# An antibody Fv against the helix-and-strand face of an Mrr domain protein

The target is a restriction endonuclease type IV Mrr domain-containing protein. The site lies across its C-terminal strands and the helices beside them, where a hydrophobic patch is bordered by polar and charged side chains.

Target sequence: MTDETNSFQRIGSESNSKVGKNFELNAQKFFKSIGIHLALNLKVPVGVTSEKKDHAFDLGNEQEKIIVECKSHKWTTGGNVPSAKLTVWNEAMYYFLVAPDNFRKIMFVLKDTNEKTTETLAEYYFRRYSHLIPSNVEFWEYNESLDYAQRIR

Starting antibody Fv: VH: QVQLVQSGAEVKKPGASVKVSCKASGYTFTNYLIHWVRQAPGQRLEWMGWIFLGSKTTRYSQKFQDRVTITRDTSTTTAYMELSSLRSEDTAVYYCALNSIFEVDFSAFIWGQGTMVTVSS VL: DIVMTQSPDSLAVSLGERATINCKSSQSLSRPYIIPEQGAWYQQKPGQPPNLLIYWLSKRASGVPDRFSGSGSGTDFTLTISSLQAEDVAVYYCHQSLDDPITFGGGTKVEIK

The two are predicted to dock like this:
């Protein structure tokens, strides 16, 4: 049973928010280590029509035109698919799709390997949802035990 | 164009340590993994470990993790491999090799010229 | 650990004839839907470091003569020298870079018959 994926309950949100914020800081530190300087919470006007509204990307650089979404999701306990968590990845893909084309678009995800299948969560996402990924979105997979990331797409 | 230049040949006695340097020239030094790979005479290539030049994160082969230390110095664009408690079977050519973290092509290693280390009493 | 098994250990081929070297990995070298096969073929001449011939186990590196080709997928890979030249006398290695520890085949010594 995993209700964390359905939870609009904010009871655990401080704990989940702290985990997510630490991952964004890890991403920021990693990109800085390779010469890419990103600020937290970059707001960019987005939309499918002439009406634009700000969306706050987890990291970005307005001058260099870089926006980053960070996802620290893992397989569920027992190695099952975190389906509701992956809908959040689809949401990020949509915001990348409607963001200006002159931005470099980076999806920064935790490398989490399924103990049973050896498939990472990103590999699963590509197998199931590759048709939802805009062609200009980069994926970077972060190995937190080694404190570095590699671009996988 | 990235080039790797290694320090010269060394002769050591059993029980000593050796420190081999690998100077990189070209692109931004912090964007690469540096691997250390050795080859004993007539033997296959054997991976010893790597360092991520951006953050100093290291990974070591289980065989060598108790005796090898890999470090780097960004100001001189140089990586180092130190192997301690040398034995005669550590006689080999020691290579540094790199690959980029920016591309999905992790298979294309660029190699230094090698450093012969001879361990003899 | 991903084991790379290379065959044959040595190979004698007449000038102008085809040389074929096989490499088998203990698991697939691709991450499906993400990246191509993560491996390479290297040529090593005496007293020299390995020199990249083929990356992604199929693509010739810059400056490599077109008589060298790589093929295969999954766990079975082949390096082919379509018309052996005198300068091709060397030891050839396959290598995987998918997962740590990075591993190499045992090598194939190619000689002129």
């Amino acid at each position: 049973m995993t209700d964390e994926t359905n939870s609009f309950q904010r009871i655990g949100s401080e704990s989940n928010s702290k985990v997510g914020k630490n991952f964004e800081l890890n991403a920021q530190k990693f990109f800085k280590s390779i010469g890419i300087h990103l600020a937290l919470n970059l707001k960019v006007p987005v939309g499918v029509t002439s009406e634009k509204k700000d969306h706050a990307f987890d990291l970005g650089n307005e001058q260099e035109k870089i926006i980053v979404e960070c996802k620290s999701h893992k397989w569920t306990t027992g190695g099952n698919v975190p389906s509701a968590k992956l809908t959040v990845w689809n949401e990020a893909m949509y915001y990348f799709l409607v963001a200006p084309d002159n931005f470099r678009k980076i999806m920064f995800v935790l490398k989490d390997t399924n103990e049973k299948t050896t498939e990472t969560l990103a590999e699963y996402y590509f197998r199931r949802y590759s048709h939802l990924i805009p062609s200009n979105v980069e994926f970077w997979e972060y190995n937190e035990s080694l404190d570095y990331a590699q671009r996988i797409r | 164009q990235v080039q790797l230049v290694q320090s010269g040949a060394e002769v050591k006695k059993p029980g000593a340590s050796v420190k081999v340097s690998c100077k990189a020239s070209g692109y931004t030094f912090t964007n690469y993994l540096i691997h250390w790979v050795r080859q004993a005479p007539g033997q296959r290539l054997e991976w010893m470990g790597w360092i991520f030049l951006g953050s100093k994160t290291t990974r070591y082969s289980q065989k060598f993790q108790d005796r090898v230390t890999i470090t780097r110095d960004t100001s001189t664009t140089t990586a180092y491999m130190e192997l301690s408690s040398l034995r005669s079977e550590d006689t080999a050519v020691y290579y540094c090799a790199l690959n980029s973290i920016f591309e999905v092509d992790f298979s294309a290693f660029i190699w230094g010229q090698g450093t012969m280390v001879t361990v003899s009493s | 650990d991903i084991v790379m098994t290379q065959s044959p250990d040595s190979l004698a081929v007449s000038l102008g004839e085809r040389a074929t070297i096989n490499c088998k990995s203990s698991q697939s070298l691709s991450r499906p839907y993400i990246i191509p096969e993560q491996g390479a073929w290297y040529q090593q001449k005496p007293g020299q470091p390995p020199n990249l011939l083929i990356y992604w186990l199929s693509k010739r590196a810059s400056g490599v003569p077109d008589r060298f080709s790589g093929s295969g997928s999954g766990t079975d890979f082949t390096l082919t020298i379509s018309s052996l030249q005198a300068e091709d006398v060397a030891v050839y290695y396959c290598h995987q870079s998918l997962d740590d520890p990075i591993t190499f085949g045992g090598g194939t010594k190619v000689e002129i018959k």

Every structure and outcome here comes from computation, and no affinity has been measured. Numbering runs sequentially along each chain and follows no antibody scheme. Each design makes one or two swaps in the parent, meaning the best design so far, and is judged against it.

In the starting model, heavy-chain Trp50, Phe52 and Thr57 of CDR-H2 cover the patch formed by target Phe30, Ile34, Leu146 and Tyr148. CDR-H3 lays heavy-chain Ile101, Phe102, Val104 and Phe106 across the surface from that patch to the target's C terminus. In CDR-L1, light-chain Arg31, Tyr33 and Ile34 meet the helix carrying target Glu123 and Phe126, while light-chain Ile35 rests on target Ile152.

## CDR-H2 and the hydrophobic patch

Heavy-chain T57A is predicted to be neutral. The threonine lies against target Leu146 and hydrogen-bonds to its backbone, whereas alanine only grazes Leu146 and Tyr148. Heavy-chain Leu33 and Ile101 both gain contact with target Tyr148, which may offset the lost bond. The starting design remains the parent.

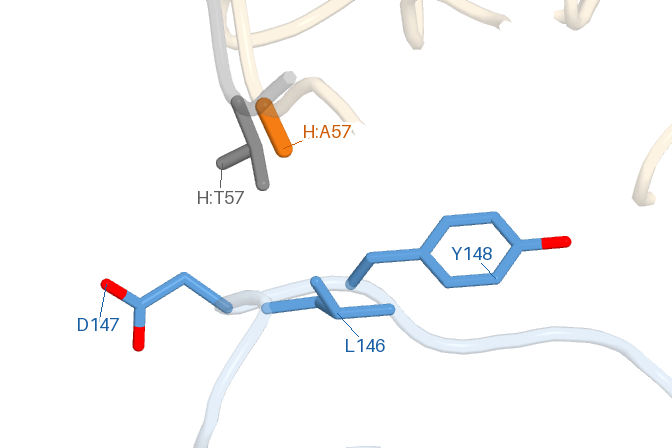
Heavy-chain T57A, with the old side chain in gray, the new one in orange, and target Leu146, Asp147 and Tyr148 in blue. Each close-up shows one of several predicted models, with close polar atoms joined by dashes; the text goes by what most predictions agree on, which may be fewer bonds.

Heavy-chain G54I comes out behind in the prediction. This CDR-H2 glycine just brushes target Ser33, and with isoleucine there the Fv cannot be placed reliably. A bulky, branched side chain may crowd the target or strain the loop, though there are no trustworthy new contacts to check that against.

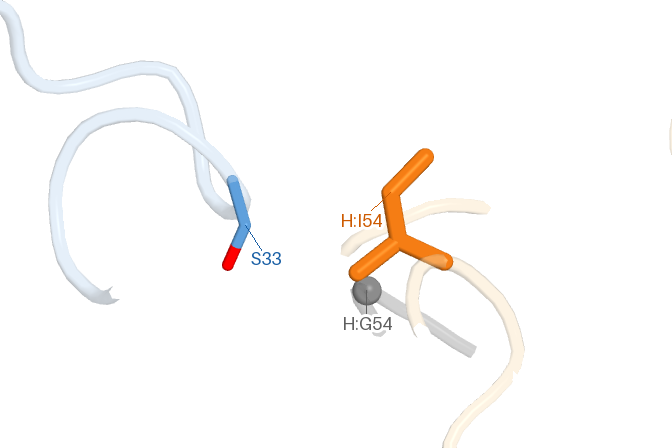
Heavy-chain G54I beside target Ser33.

With heavy-chain F52K, predicted affinity falls. The phenylalanine ring sits among target Phe30, Ile34 and Tyr148, and the lysine design has no dependable docked arrangement. The likely cost is twofold: a broad nonpolar contact disappears, and a charge arrives where those neighbours cannot neutralize it.

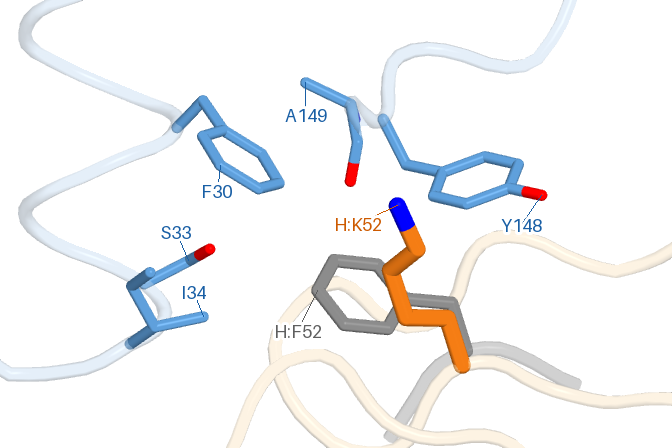
Heavy-chain F52K, overlaid on the parent's pose, with target Phe30, Ile34 and Tyr148.

## CDR-L1 and the heavy-chain loops

Heavy-chain N31M/light-chain R31H gives a predicted loss. In the parent, heavy-chain Asn31 of CDR-H1 hardly reaches target Ile34, while light-chain Arg31 hydrogen-bonds to target Thr120 and forms salt bridges with Glu123 and Glu141. The new complex is too uncertain to read. Histidine, shorter and mostly uncharged, would struggle to keep those bridges, but the methionine may share the blame.

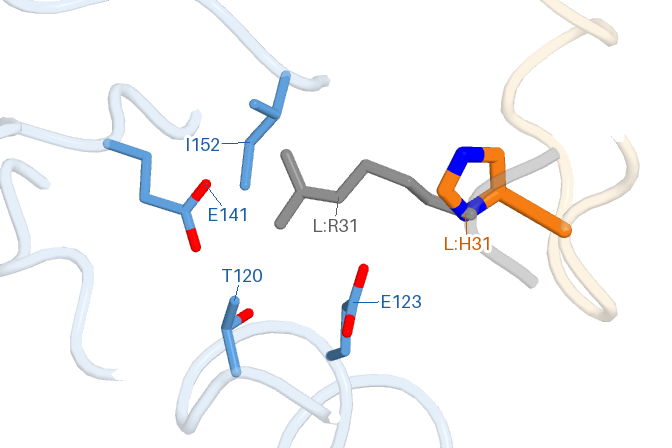
Light-chain R31H, overlaid on the parent's pose, with target Thr120, Glu123 and Glu141.

The design with heavy-chain G54N/light-chain I34T is expected to be a weaker binder. Light-chain Ile34 nestles against target Glu123, Phe126 and Ile152, and threonine offers them less nonpolar surface. The other swap again removes the flexible glycine near target Ser33. Either could matter, and the model settles on no convincing placement.

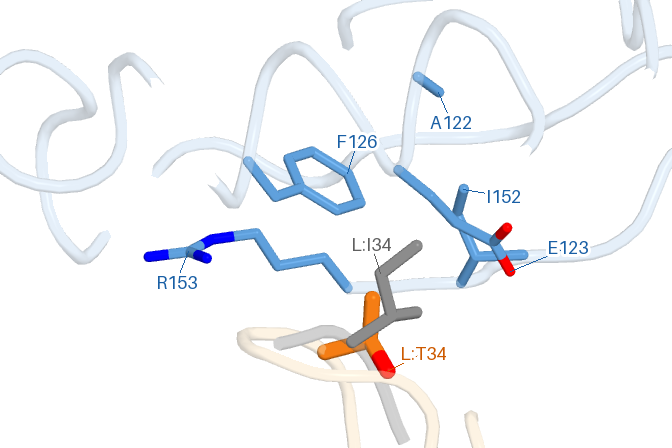
Light-chain I34T among target Glu123, Phe126 and Ile152.

Heavy-chain F102S/light-chain R31V is predicted to be deleterious. Serine gives up the CDR-H3 ring's contact with target Ile34 and Trp140, and valine cannot replace the arginine's charge pairing with target Glu123 and Glu141. Both replacements may simply be too short, but the binding geometry is unresolved and their effects cannot be separated.

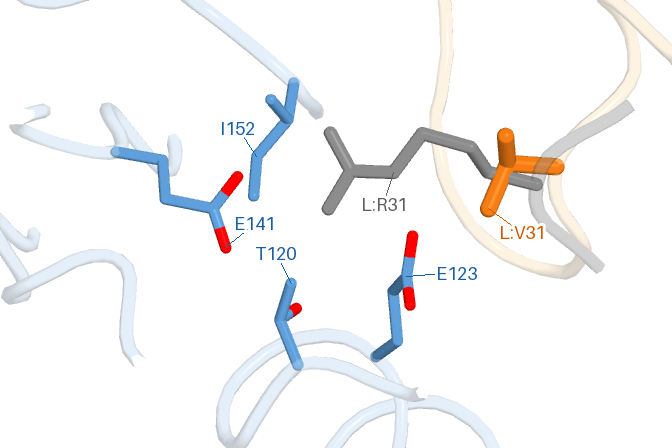
Light-chain R31V near target Thr120, Glu123 and Glu141.

## CDR-H3 and the target's strands

Heavy-chain F102Q brings a predicted gain and becomes the parent. Glutamine lets go of target Ile34 but stays against Trp140 and adds a hydrogen bond to target Arg104. Nearby, heavy-chain Leu33 and Ile101 pick up target Tyr148, and the Ile101 backbone hydrogen-bonds to target Gln150. The position seems to suit a side chain long enough to lie on the tryptophan, with a polar tip for the arginine beside it.

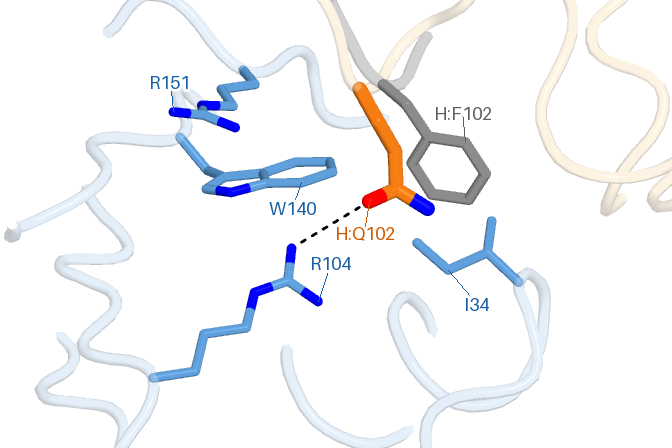
Heavy-chain F102Q with target Ile34, Arg104, Trp140 and Arg151.

Adding heavy-chain T57R/I101L lowers predicted affinity. Arginine keeps contact with target Leu146, but bonds to the backbone of Ser145 instead. The parent's isoleucine touches target Phe30, Ile34 and Tyr148. Leucine lies against Tyr148 and Gln150, keeping the main-chain bond with target Arg151 but losing the one to Gln150.

The changes spread further. Heavy-chain Trp50 leaves target Leu146, heavy-chain Gln102 loses its bond to target Arg104, and light-chain Arg31 approaches the like charge of target Lys111. A new contact between heavy-chain Asn31 and target Ile34 apparently does not compensate. Poorer filling of the hydrophobic patch is a plausible cause, although neither swap is tested alone.

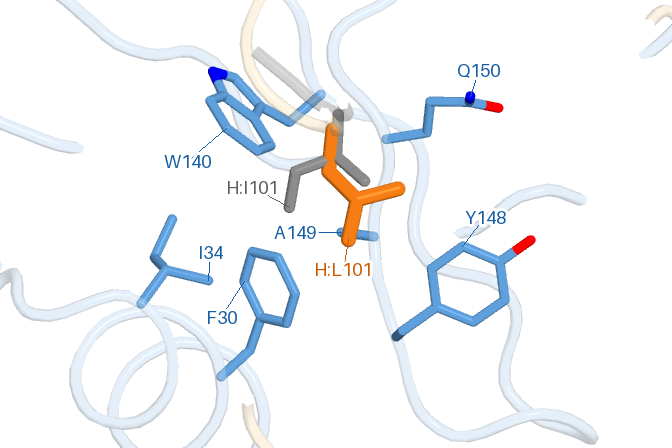
Heavy-chain I101L with target Phe30, Ile34, Tyr148 and Gln150.

## CDR-L1 and the Glu123 helix

Light-chain R31N produces a large predicted loss. In this parent the arginine lies along target Glu123 and makes a salt bridge with it. With the short, neutral asparagine, no credible complex emerges. Because this swap stands alone, it is the clearest sign that the arginine's reach, charge or both matter, and it agrees with the paired histidine and valine designs.

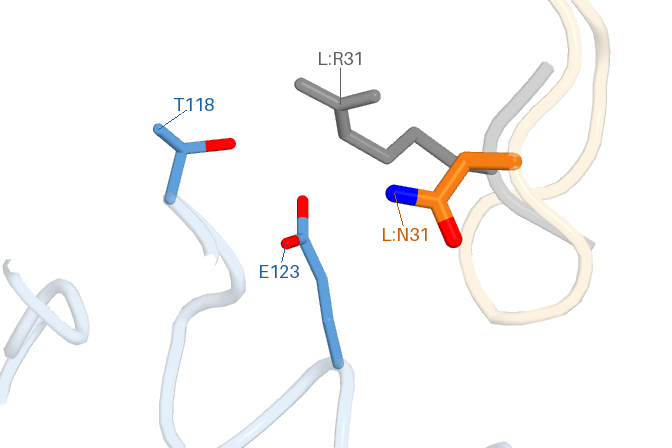
Light-chain R31N, overlaid on the parent's pose, with target Thr118 and Glu123.

Heavy-chain G54P/light-chain Y33Q comes out far behind in the prediction. Proline restricts the CDR-H2 backbone near target Ser33, while glutamine removes a ring that rests on target Phe126 and Arg127. The Fv's position becomes uncertain, so contacts cannot apportion the loss. Still, designs with isoleucine, asparagine and proline at heavy-chain position 54 all trail their parents, consistent with a loop that prefers glycine.

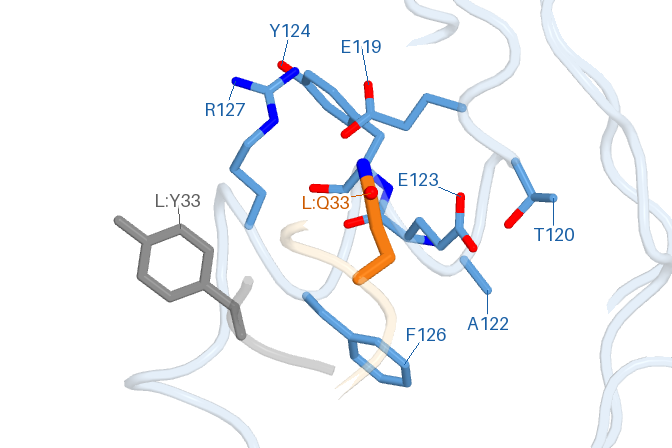
Light-chain Y33Q, overlaid on the parent's pose, with target Glu123, Phe126 and Arg127.

With light-chain I35R, predicted affinity rises, and the swap joins heavy-chain F102Q in the parent. Arginine preserves the isoleucine's contact with target Ile152, presumably through its aliphatic stem. Elsewhere, light-chain Tyr33 gains target Ser130 and light-chain Asp99 pairs with target Lys111, while target Gln150 loses its bond to the heavy-chain Ile101 backbone and its contact with heavy-chain Phe106. The new arginine has no salt bridge in this model, so the benefit may be indirect.

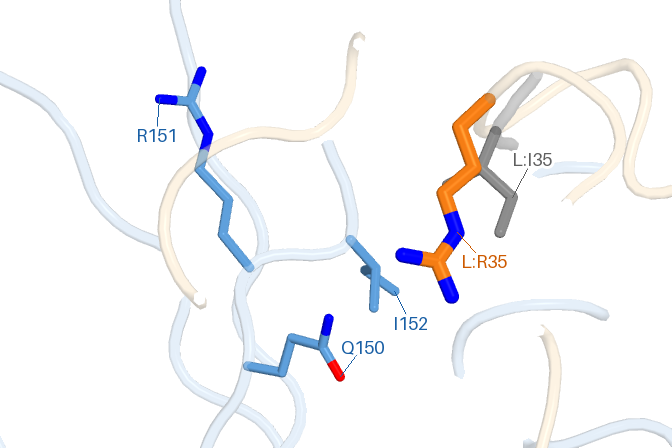
Light-chain I35R beside target Gln150, Arg151 and Ile152.

## The flanking helices and the C-terminal strand

Heavy-chain S55Y is expected to make a weaker binder. The CDR-H2 serine only skims target Ser33, whereas tyrosine leans on both Ser33 and Lys29. The added contact does not explain the loss, and it shows that touching more of the target need not help.

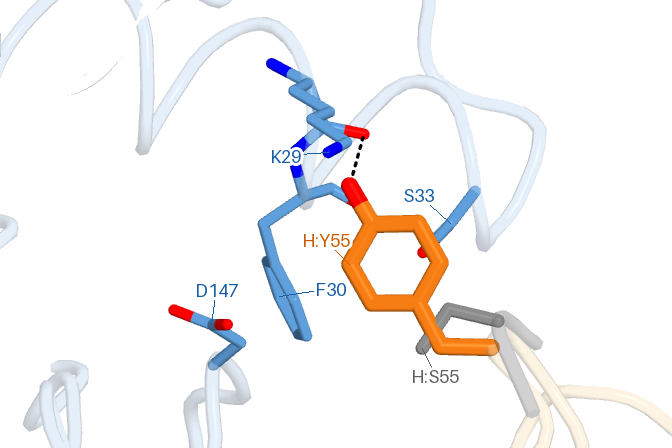
Heavy-chain S55Y near target Lys29, Ser33 and Asp147.

Heavy-chain T57A/D105N comes out ahead in the prediction, and both swaps are carried forward. Alanine again gives up the hydrogen bond to target Leu146, and CDR-H3 position 105 has no persistent target contact as either residue. Heavy-chain Phe106 regains target Gln150, light-chain Arg35 trades target Ile152 for a salt bridge with Glu123, and light-chain Asp99 parts from target Lys111.

Since T57A alone is neutral in the starting design, removing the aspartate's charge may be what helps, perhaps by letting the loops resettle. The parent has changed since that comparison, however, so the credit remains uncertain.

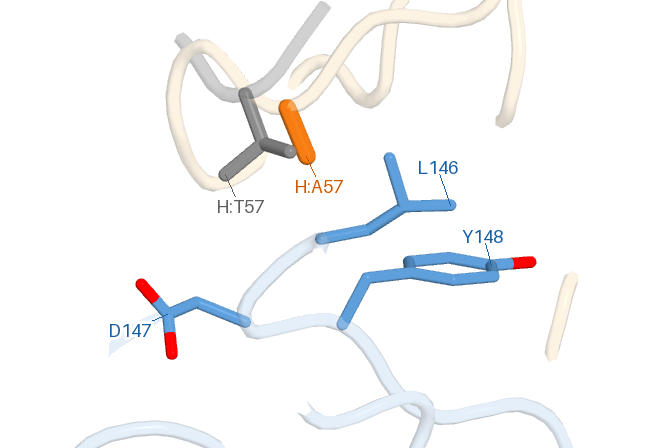
Heavy-chain T57A with target Leu146, Asp147 and Tyr148.

Heavy-chain V104E makes predicted affinity fall sharply. This CDR-H3 valine fits against target Arg151, Ile152 and Arg153, and glutamate retains only Arg153. Two arginines might seem to invite an acid, yet no salt bridge forms. The valine probably uses the nonpolar parts of this stretch, where a carboxylate would shed water without a compensating partner.

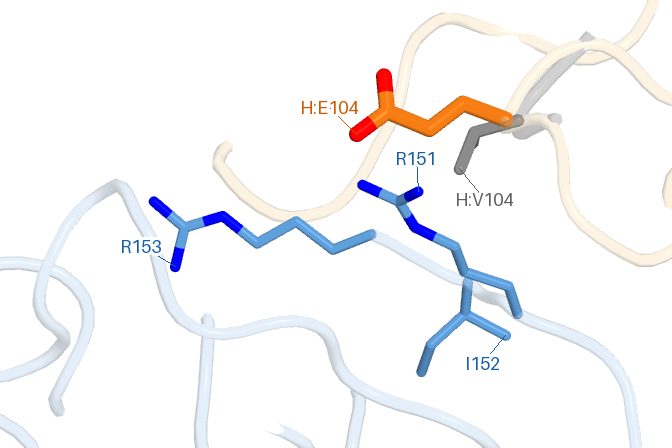
Heavy-chain V104E against target Arg151, Ile152 and Arg153.

Heavy-chain N31A/S55N is predicted to be beneficial and becomes the parent. In CDR-H1, alanine settles against target Ile34, which the asparagine only brushes. In CDR-H2, the parent's serine has no lasting contact, while the new asparagine hydrogen-bonds to the backbone of target Asp147. Both contacts could contribute. Set beside the tyrosine design, this suggests that heavy-chain position 55 is better served by a compact polar group than by bulk.

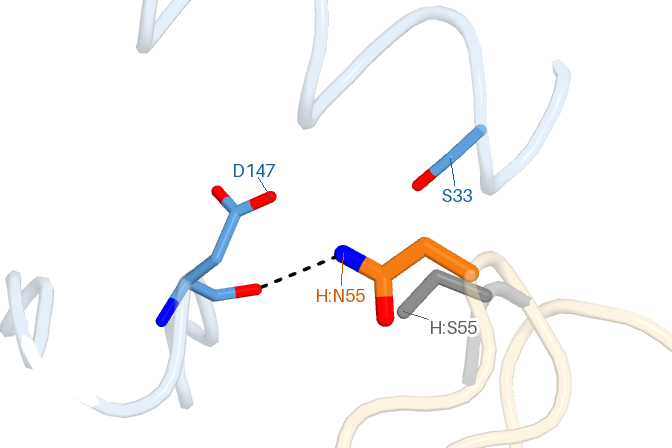
Heavy-chain S55N with target Ser33 and Asp147.

Light-chain Y33Q, now on its own, gives a predicted loss. The parent's tyrosine rests against target Ser130, and glutamine keeps that contact and adds a hydrogen bond to it. The contacts therefore offer no clear explanation. The ring may supply shape or rigidity that a flexible amide lacks, which would also fit the earlier paired design.

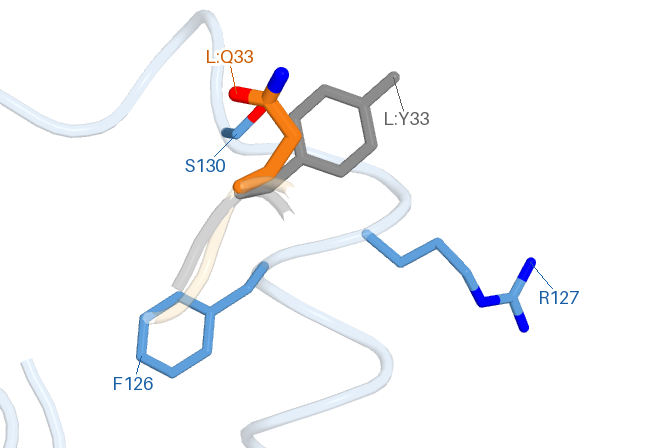
Light-chain Y33Q beside target Phe126, Arg127 and Ser130.

## The whole interface

The best design carries heavy-chain N31A/S55N/T57A/F102Q/D105N and light-chain I35R. It comes out far ahead of the start in the prediction, with a confidently modelled interface.

Final sequence: VH: QVQLVQSGAEVKKPGASVKVSCKASGYTFTAYLIHWVRQAPGQRLEWMGWIFLGNKATRYSQKFQDRVTITRDTSTTTAYMELSSLRSEDTAVYYCALNSIQEVNFSAFIWGQGTMVTVSS VL: DIVMTQSPDSLAVSLGERATINCKSSQSLSRPYIRPEQGAWYQQKPGQPPNLLIYWLSKRASGVPDRFSGSGSGTDFTLTISSLQAEDVAVYYCHQSLDDPITFGGGTKVEIK

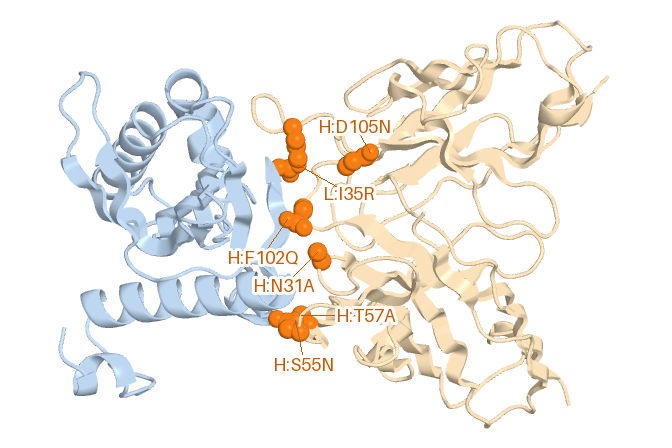
The final complex, with the target in pale blue, the binder in pale orange, and side chains that differ from the start as orange spheres.

The predictions favor a nonpolar centre. Heavy-chain Ala31, Leu33, Trp50, Phe52 and Ile101 together cover target Phe30, Ile34, Leu146 and Tyr148 with aromatic and aliphatic side chains. Along the target's last strand, heavy-chain Val104 and Phe106 add nonpolar contact, and the backbones of heavy-chain Ile101 and Gln102 hydrogen-bond to target Arg151.

Around that centre, they favor polar groups that reach a specific partner: heavy-chain Gln102 for target Arg104, heavy-chain Asn55 and Thr30 for the backbones of target Asp147 and Ser33, and light-chain Arg35 for target Glu123. In CDR-L1 they also favor keeping aromatic Tyr33, aliphatic Ile34 and long, basic Arg31, although that arginine is no longer among the main contacts in the final model.

They disfavor lysine at heavy-chain position 52 and glutamate at 104, where charge replaces nonpolar contact, as well as a large ring at heavy-chain position 55 and replacement of heavy-chain Gly54. An extra contact or hydrogen bond is not enough by itself to raise predicted affinity, so each swap has to be weighed against what the old side chain provides.